# Recognition of a DUF695 protein by a helical minibinder

A tryptophan, with its broad indole ring and single hydrogen-bond donor, stood on a strand of the target, a DUF695 domain-containing protein from Pseudomonadota. It belonged to a site formed largely from strands and loops, against which a 70-residue, three-helix minibinder was modelled. All structures and binding outcomes described here were computed, not measured in an assay.

Target sequence: MEREILTYPISTEQMNDELSFMVEYFLNKGIEKCSLLFGFAWGNDYYPGNEWFDEEIELKKLVQKVRDVEASGTGALGRDDLFIKIAGLEFRFCNDSDMHIYFSKHNKDIEFFYSRWKQQGYQPAEWLKNQEKGPGERVGNPPEK

Starting binder sequence: MAELYALVEEMRVLSIALRYKALAVVADRFERLLNDAVARGEGSPKERQLFYAALHKSRVKAEVYGPNEQ

Predicted structure:
């Protein structure tokens, strides 16, 4: 996934609201499962043998799962990375209090979340990797041979 | 593991260059997590991936929002 949109830093309360909103949004679209990964800080004590792995879970259970892991004392939403893969997108609820969505091609889900983030005052933006030269500098002859 | 510690130091350097103090706090926290993993004998490819992901998103945030620290 080579494209991403992101937010300005938000509060922990806002991030919890956004996790819940993401769940409801995709449930309303008939999506029932997601891939869950607890990031670096969470995983030291959560995953057996410190072997991080993506786990598939029911989307309806995601919020409670995050709460249960927080209760174990290993991490917290908004302080530790949470990775959710769903509907061909990757949501990251980040350790420095922002959110990112990674995607390959623009679609209606990206339009929706960008618009929502704007309405909520999160100051969303799209970031593309800095372009070095562009193909034009090497506008050229066919490959030599 | 030396590669991951070099990335932590890169985050600290970026925090100074961009006047983004929160990035240094993240770097300090990640260094402590790396120390714990080394003490346990861990250094999996997944740990590297997660650390690269954290560095990338912090760089992106700093580039997009600049020196704004809220």
């Amino acid at each position: 996934m080579e494209r991403e949109i992101l937010t300005y830093p938000i509060s922990t309360e806002q991030m919890n609201d956004e996790l819940s909103f993401m769940v409801e949004y995709f449930l309303n679209k008939g999506i029932e499962k997601c891939s869950l990964l607890f990031g670096f800080a969470w995983g030291n004590d959560y995953y057996p043998g410190n072997e991080w792995f993506d786990e598939e879970i029911e989307l309806k259970k995601l919020v409670q799962k995050v709460r249960d892991v927080e209760a174990s004392g290993t991490g917290a939403l908004g302080r530790d990375d949470l990775f959710i893969k769903i509907a061909g997108l990757e949501f990251r609820f980040c350790n420095d209090s922002d959110m990112h969505i990674y995607f390959s091609k623009h679609n209606k889900d990206i339009e929706f979340f960008y618009s929502r983030w704007k309405q909520q005052g999160y100051q969303p933006a799209e970031w593309l990797k800095n372009q070095e030269k562009g193909p034009g500098e090497r506008v050229g002859n066919p490959p030599e041979k | 593991m030396a590669e991951l510690y070099a990335l932590v130091e890169e985050m600290r350097v970026l925090s100074i260059a961009l006047r983004y103090k929160a990035l240094a706090v993240v770097a300090d926290r990640f260094e402590r997590l790396l120390n714990d993993a080394v003490a346990r004998g861990e250094g999996s490819p997944k740990e590297r991936q997660l650390f690269y992901a954290a560095l990338h998103k912090s760089r992106v945030k700093a580039e997009v929002y600049g020196p704004n620290e809220q």

The binder's third helix ran across the site, from target W52 and F40, past D81 and D96, to that tryptophan, W127. In each trial a script mutated the incumbent, the best binder so far, and only a predicted improvement replaced it.

## Trial 1: E42H and V60F

Binder V60, in helix 3, nestled among target E4, L6, H100 and W127, while the binder's loop residue E42 grazed target N50. According to the prediction, the variant bound less well than the incumbent. No reliable pose emerged. A phenyl ring may have been too large for the valine's space, although the two mutations were not separated.

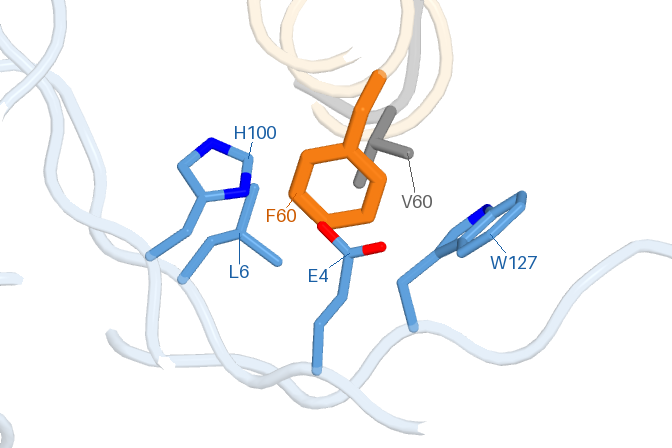
V60F, with the variant laid onto the earlier pose, shows the old side chain in gray, the new in orange, and target E4, L6, H100 and W127 in blue. Here and below, any dashes link polar atoms that lie close in one sampled model; the discussion ignores those that don't recur across predictions.

## Trial 2: R40N, E47I, V60Y and Y65V

Binder R40 brushed target N44, E47 lay against target W52, and V60 occupied its niche by target W127. Binder Y65 rested on target L6, T7, Y8 and Q123, hydrogen-bonding to the backbone there. The mutations gave a predicted poorer binder than the incumbent, with no dependable pose. Crowding at position 60 and loss of the ring at 65 were both plausible causes.

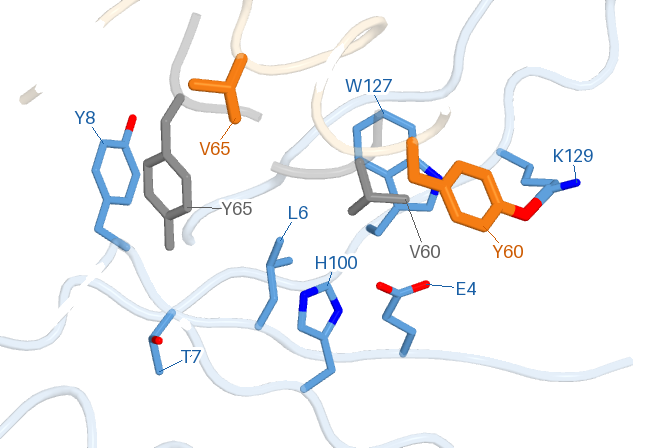
Y65V and V60Y are shown with target E4, L6, T7, Y8, H100 and W127.

## Trial 3: D36E and A54Q

Binder D36, in helix 2, had no lasting target contact, and A54, in helix 3, scarcely reached target D81 and N95. If tested, the variant would be expected to come out ahead of the incumbent, and both mutations were kept.

Binder Q54 hydrogen-bonded to target N95, suggesting that an amide suited this polar loop. Elsewhere, binder Y20 gained contacts with target P9 and S97, and V26 with target N95, while binder F30, K57 and K61 each gave up an interaction.

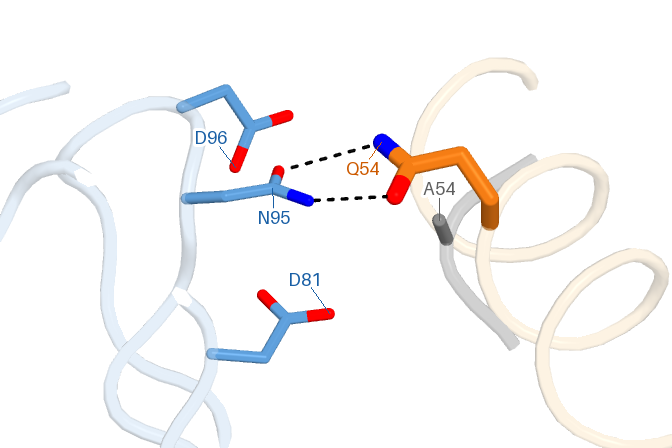
A54Q is shown with target D81, N95 and D96.

## Trial 4: Q54S and Y65W

Binder Q54 held the hydrogen bond to target N95, and Y65 lay along target L6, T7, Y8 and Q123. The variant was predicted to bind far worse than the incumbent and could not be placed with confidence. Serine may have been too short, tryptophan too bulky, or both.

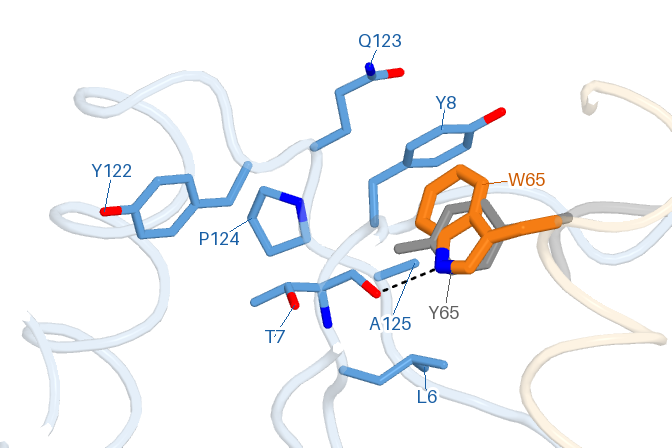
Y65W is shown with target L6 to Y8 and Y122 to A125.

## Trial 5: Y20L, E47D, Q54N and Y65F

Binder Y20, in helix 2, touched target P9 and S97, and E47 leaned on target F40 and W52. Binder Q54 bonded to target N95, and Y65 to the backbone of target L6, Y8 and Q123. Together the mutations made a likely better binder in the model, and all four were carried forward.

The pose shifted. Binder N54 hydrogen-bonded to both target D81 and N95, and F65 packed against target L6, T7, Y8 and A125 without the former hydrogen bonds. Binder L20 and D47 largely withdrew. In helix 2, V26 and R29 lost contacts, including a salt bridge to target D80, while R12 of helix 1 arrived at target N95 and D96. No single mutation could be credited.

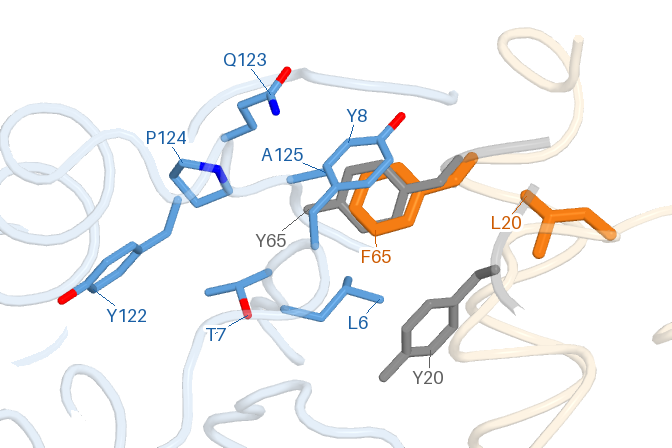
Y65F and Y20L are shown with target L6 to Y8 and Y122 to A125.

## Trial 6: F51H

Binder F51, in helix 3, rested against target F40. In a test, F51H would be expected to fall far behind the incumbent. The model found no convincing pose. Histidine is smaller and more polar than phenylalanine, and was probably a poor partner for the target's nonpolar ring.

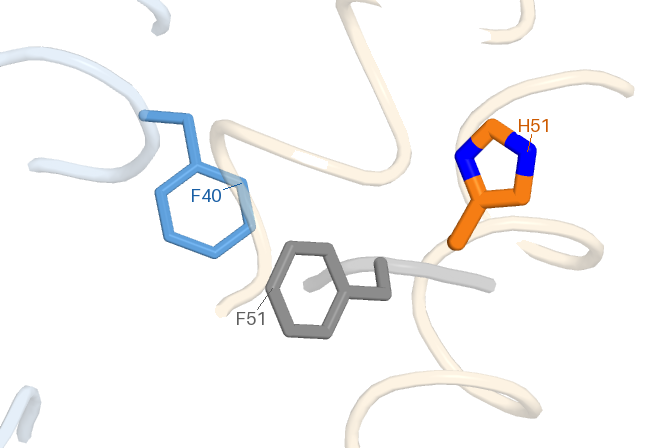
F51H, laid onto the earlier pose, is shown with target F40.

## Trial 7: S15V and E63D

Binder S15, in helix 1, hydrogen-bonded to target D96, and E63, in helix 3, to target W127. According to the prediction, the variant bound far worse than the incumbent. Binder D63 kept its hydrogen bond, whereas V15 could only pack against the aspartate. Losing the hydroxyl beside a charged group seemed the likelier cause, and new bonds from binder K61 to target D96 and H100 did not compensate.

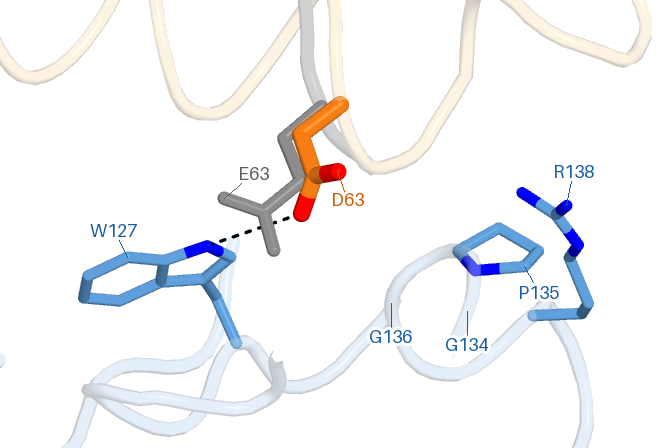
E63D is shown with target W127, G134, P135, G136 and R138.

## Trial 8: L50Y

Binder L50, in helix 3, sat among target G39, F40 and W52. L50Y yielded a much poorer predicted binder than the incumbent, without a trustworthy pose. The space between these target loops probably accommodated leucine better than a longer, rigid ring with a polar tip.

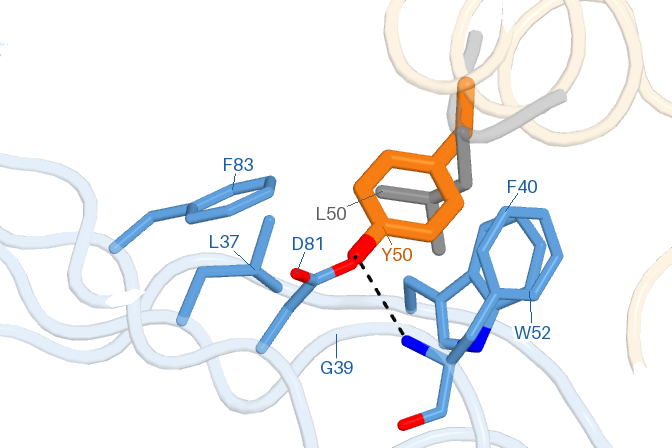
L50Y is shown with target L37, G39, F40, W52, D81 and F83.

## Trial 9: I16R and F65Q

Binder I16, in helix 1, touched target D96, and F65 covered target L6, T7, Y8 and A125. If tested, the pair would be expected to trail the incumbent by a wide margin. No pose was secure, so a salt bridge from the new arginine remained conjecture. Replacing a well-packed ring with a polar amide may have been costly.

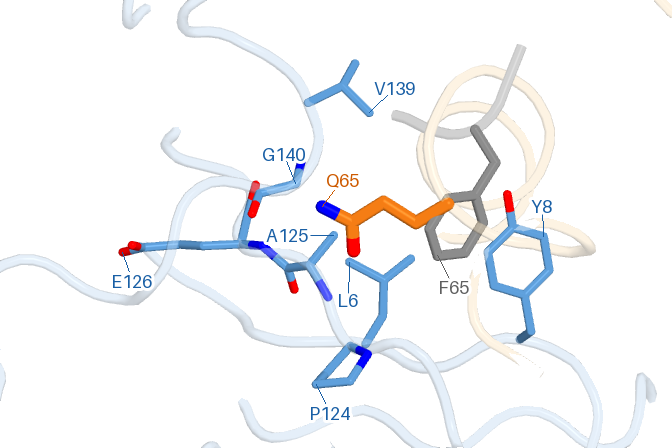
F65Q, laid onto the earlier pose, is shown with target L6, Y8, P124, A125 and E126.

## Trial 10: R12Y

Binder R12 lay against target N95 and D96, close to the like charge of target R79. The prediction had R12Y binding far worse than the incumbent. Tyrosine kept the packing and removed the apparent repulsion, so the contacts did not explain the result. Positive charge may have been useful near this acidic loop.

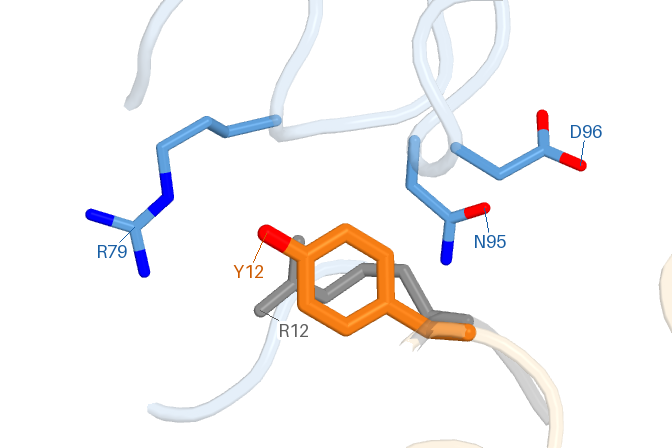
R12Y is shown with target R79, N95 and D96.

## Trial 11: F65L and P67K

Binder F65 spanned target L6, T7, Y8 and A125, while P67, late in helix 3, had no regular partner. These mutations made a likely poorer binder in the model. Binder L65 reached only target Y8, and K67 stayed unengaged. The smaller footprint probably outweighed new contacts of binder V8 with target F40 and binder K61 with target D96.

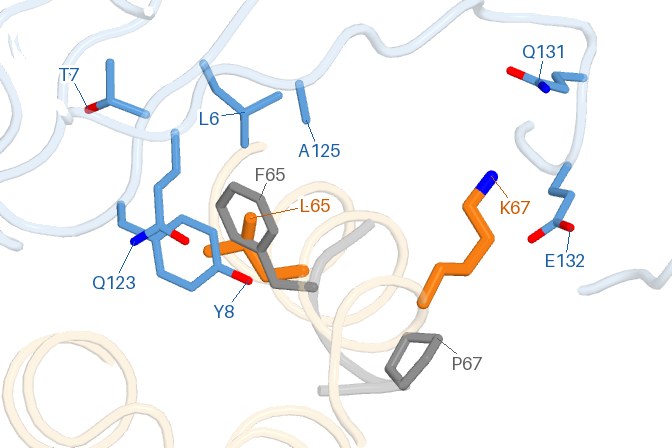
F65L and P67K are shown with target L6, T7, Y8, Q123 and A125.

## Trial 12: K46V

Binder K46, early in helix 3, lay against target W52. On testing, K46V would be expected to finish behind the incumbent. Valine still touched the tryptophan, so lost packing was no clear explanation. The missing charge may have mattered, since this lysine had paired with target D54 in the starting design.

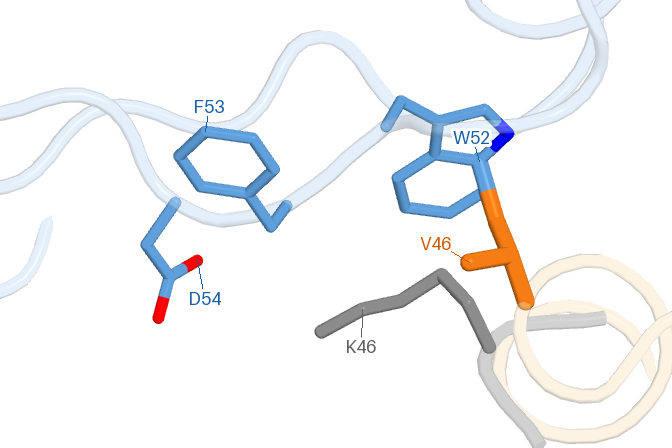
K46V is shown with target W52, F53 and D54.

## Trial 13: V8I, K46D, F51L and A53V

Binder K46 and F51 contacted target W52 and F40 respectively, while binder V8 and A53 only skimmed target N95 and R92. The variant was predicted to bind worse than the incumbent.

Binder D46 and L51 kept their partners, I8 reached target F40, and V53 remained marginal. The contacts revealed no obvious defect, although an aspartate near target D54 could have introduced repulsion.

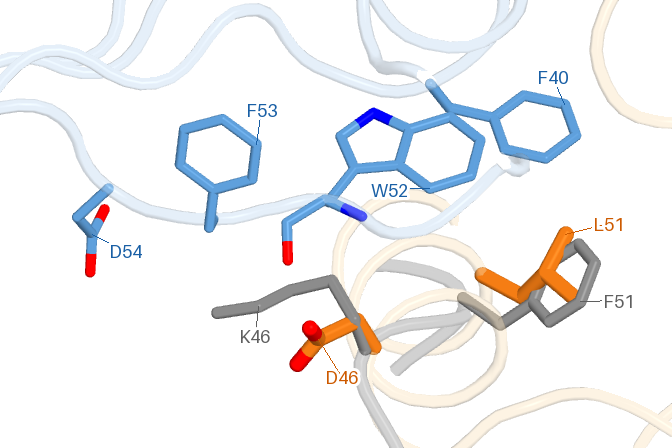
K46D and F51L are shown with target F40, W52, F53 and D54.

## Trial 14: L18G and H56Q

Binder L18, in the loop after helix 1, touched target Y8 and P9. Binder H56, in helix 3, hydrogen-bonded to target E4 and met target Y102 and W127. The result was a poorer predicted binder than the incumbent. Binder G18 lost contact, and Q56 only grazed target E4 and W127. Either loss could have been responsible, despite added contacts from binder K57 and K61.

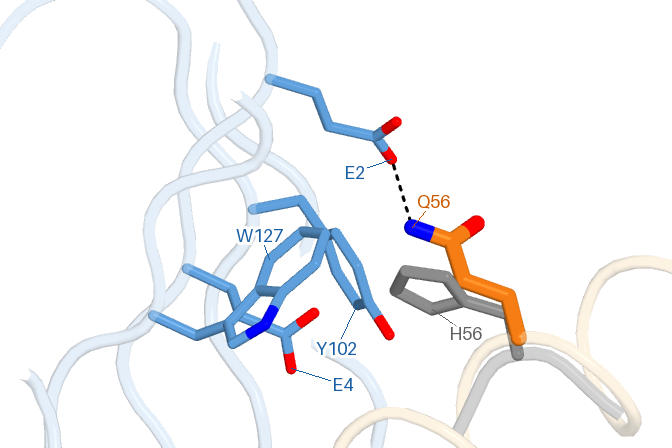
H56Q is shown with target E2, E4, Y102 and W127.

## Trial 15: L20Y

Binder L20 had no persistent target contact, and this mutation restored the starting residue. If tested, L20Y would be expected to come out ahead of the incumbent, and it was retained.

Binder Y20 packed against target Y8 in place of binder L18, while binder A53 met target F83 and binder K61 paired with target D96. Contact between the two rings plausibly helped, suggesting that Y20L had merely accompanied the gain in trial 5.

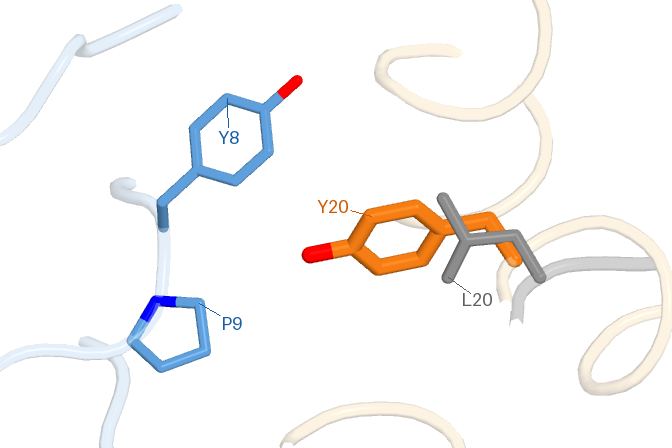
L20Y is shown with target Y8 and P9.

## Trial 16: K46I, N54E, K61Y and F65M

Binder K46 formed a salt bridge with target D54, as K61 did with target D96 and D98. Binder N54 bonded to target D81, and F65 covered the patch around target L6. According to the prediction, the variant bound far worse than the incumbent, and its placement was uncertain. Removing two positive charges and adding a negative one probably suited this acidic surface badly, and the lost ring may have contributed.

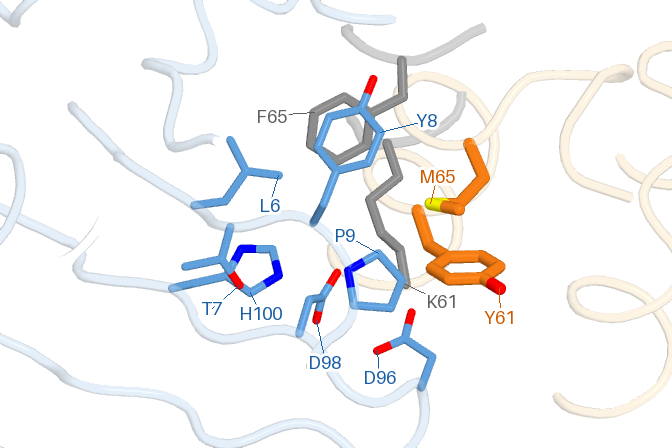
K61Y and F65M are shown with target L6 to P9, D96, D98 and H100.

## Trial 17: D47Q

Binder D47, in helix 3, by now made no sustained contact with the target. D47Q gave a likely better binder in the model and was carried forward. Binder Q47 lay against target W52, and binder L18 regained target Y8. The longer, neutral side chain presumably reached the indole without bringing negative charge to an acidic region.

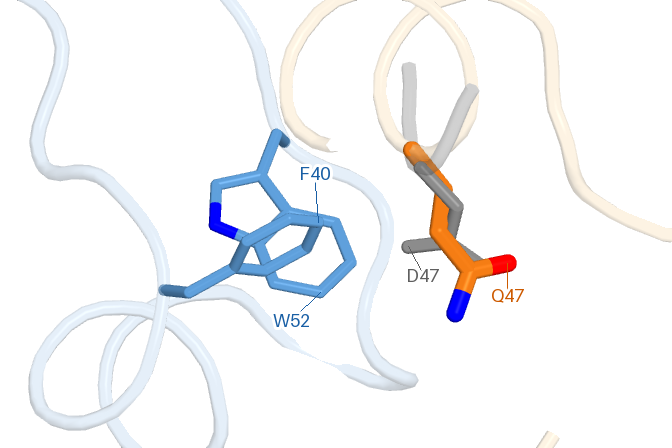
D47Q is shown with target F40 and W52.

## Trial 18: Y20F

Binder Y20 rested on target Y8. In a test, Y20F would be expected to finish about level with the incumbent, which therefore stayed. Phenylalanine kept the same contact, implying that the ring mattered more than the hydroxyl.

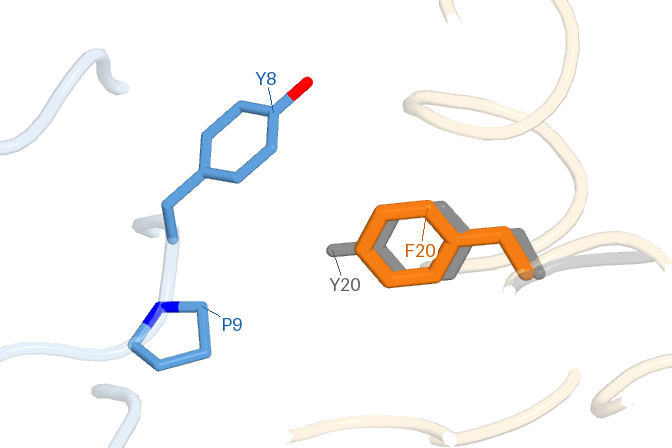
Y20F is shown with target Y8 and P9.

## The final design

The best design came from trial 17 and was predicted to bind far better than the start, from which it differed by D36E, E47Q, A54N and Y65F. Its interface was modelled with confidence.

Final binder sequence: MAELYALVEEMRVLSIALRYKALAVVADRFERLLNEAVARGEGSPKQRQLFYANLHKSRVKAEVFGPNEQ

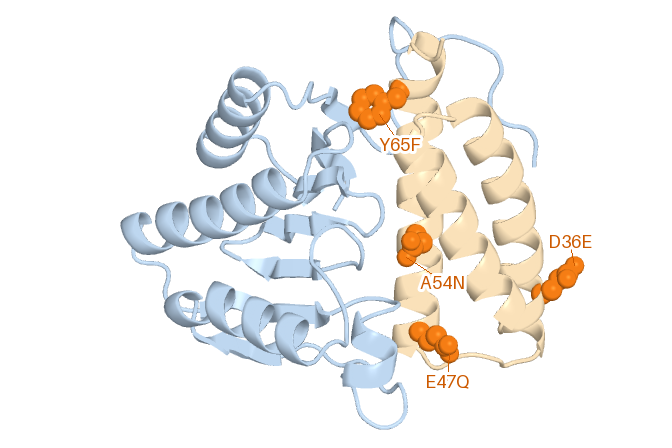
The final complex shows the target in pale blue and the binder in pale orange, with side chains that differ from the start as orange spheres.

## What the target wanted from a binder

The predictions favored a third helix with closely fitted nonpolar groups on either side of a polar center. At target F40 and W52, they favored leucine at binder position 50, phenylalanine at 51 and glutamine over aspartate at 47. Around target W127, the favored binder offered a compact V60, V64, and hydrogen bonds from H56 and E63. Aromatic rings at binder positions 20 and 65 met target Y8, as did binder L18.

The target's aspartates were best matched by positive charges and hydrogen-bond donors: binder K46 for target D54, binder N54 and K57 for target D81, and binder R12, S15 and K61 around target D96.

The predictions most directly discouraged the binder mutations R12Y, K46V, L50Y and F51H, each tried alone. Combined mutations argued, less certainly, against aromatic bulk at position 60, replacing phenylalanine at 65, and placing acids or removing donors opposite the target's aspartates.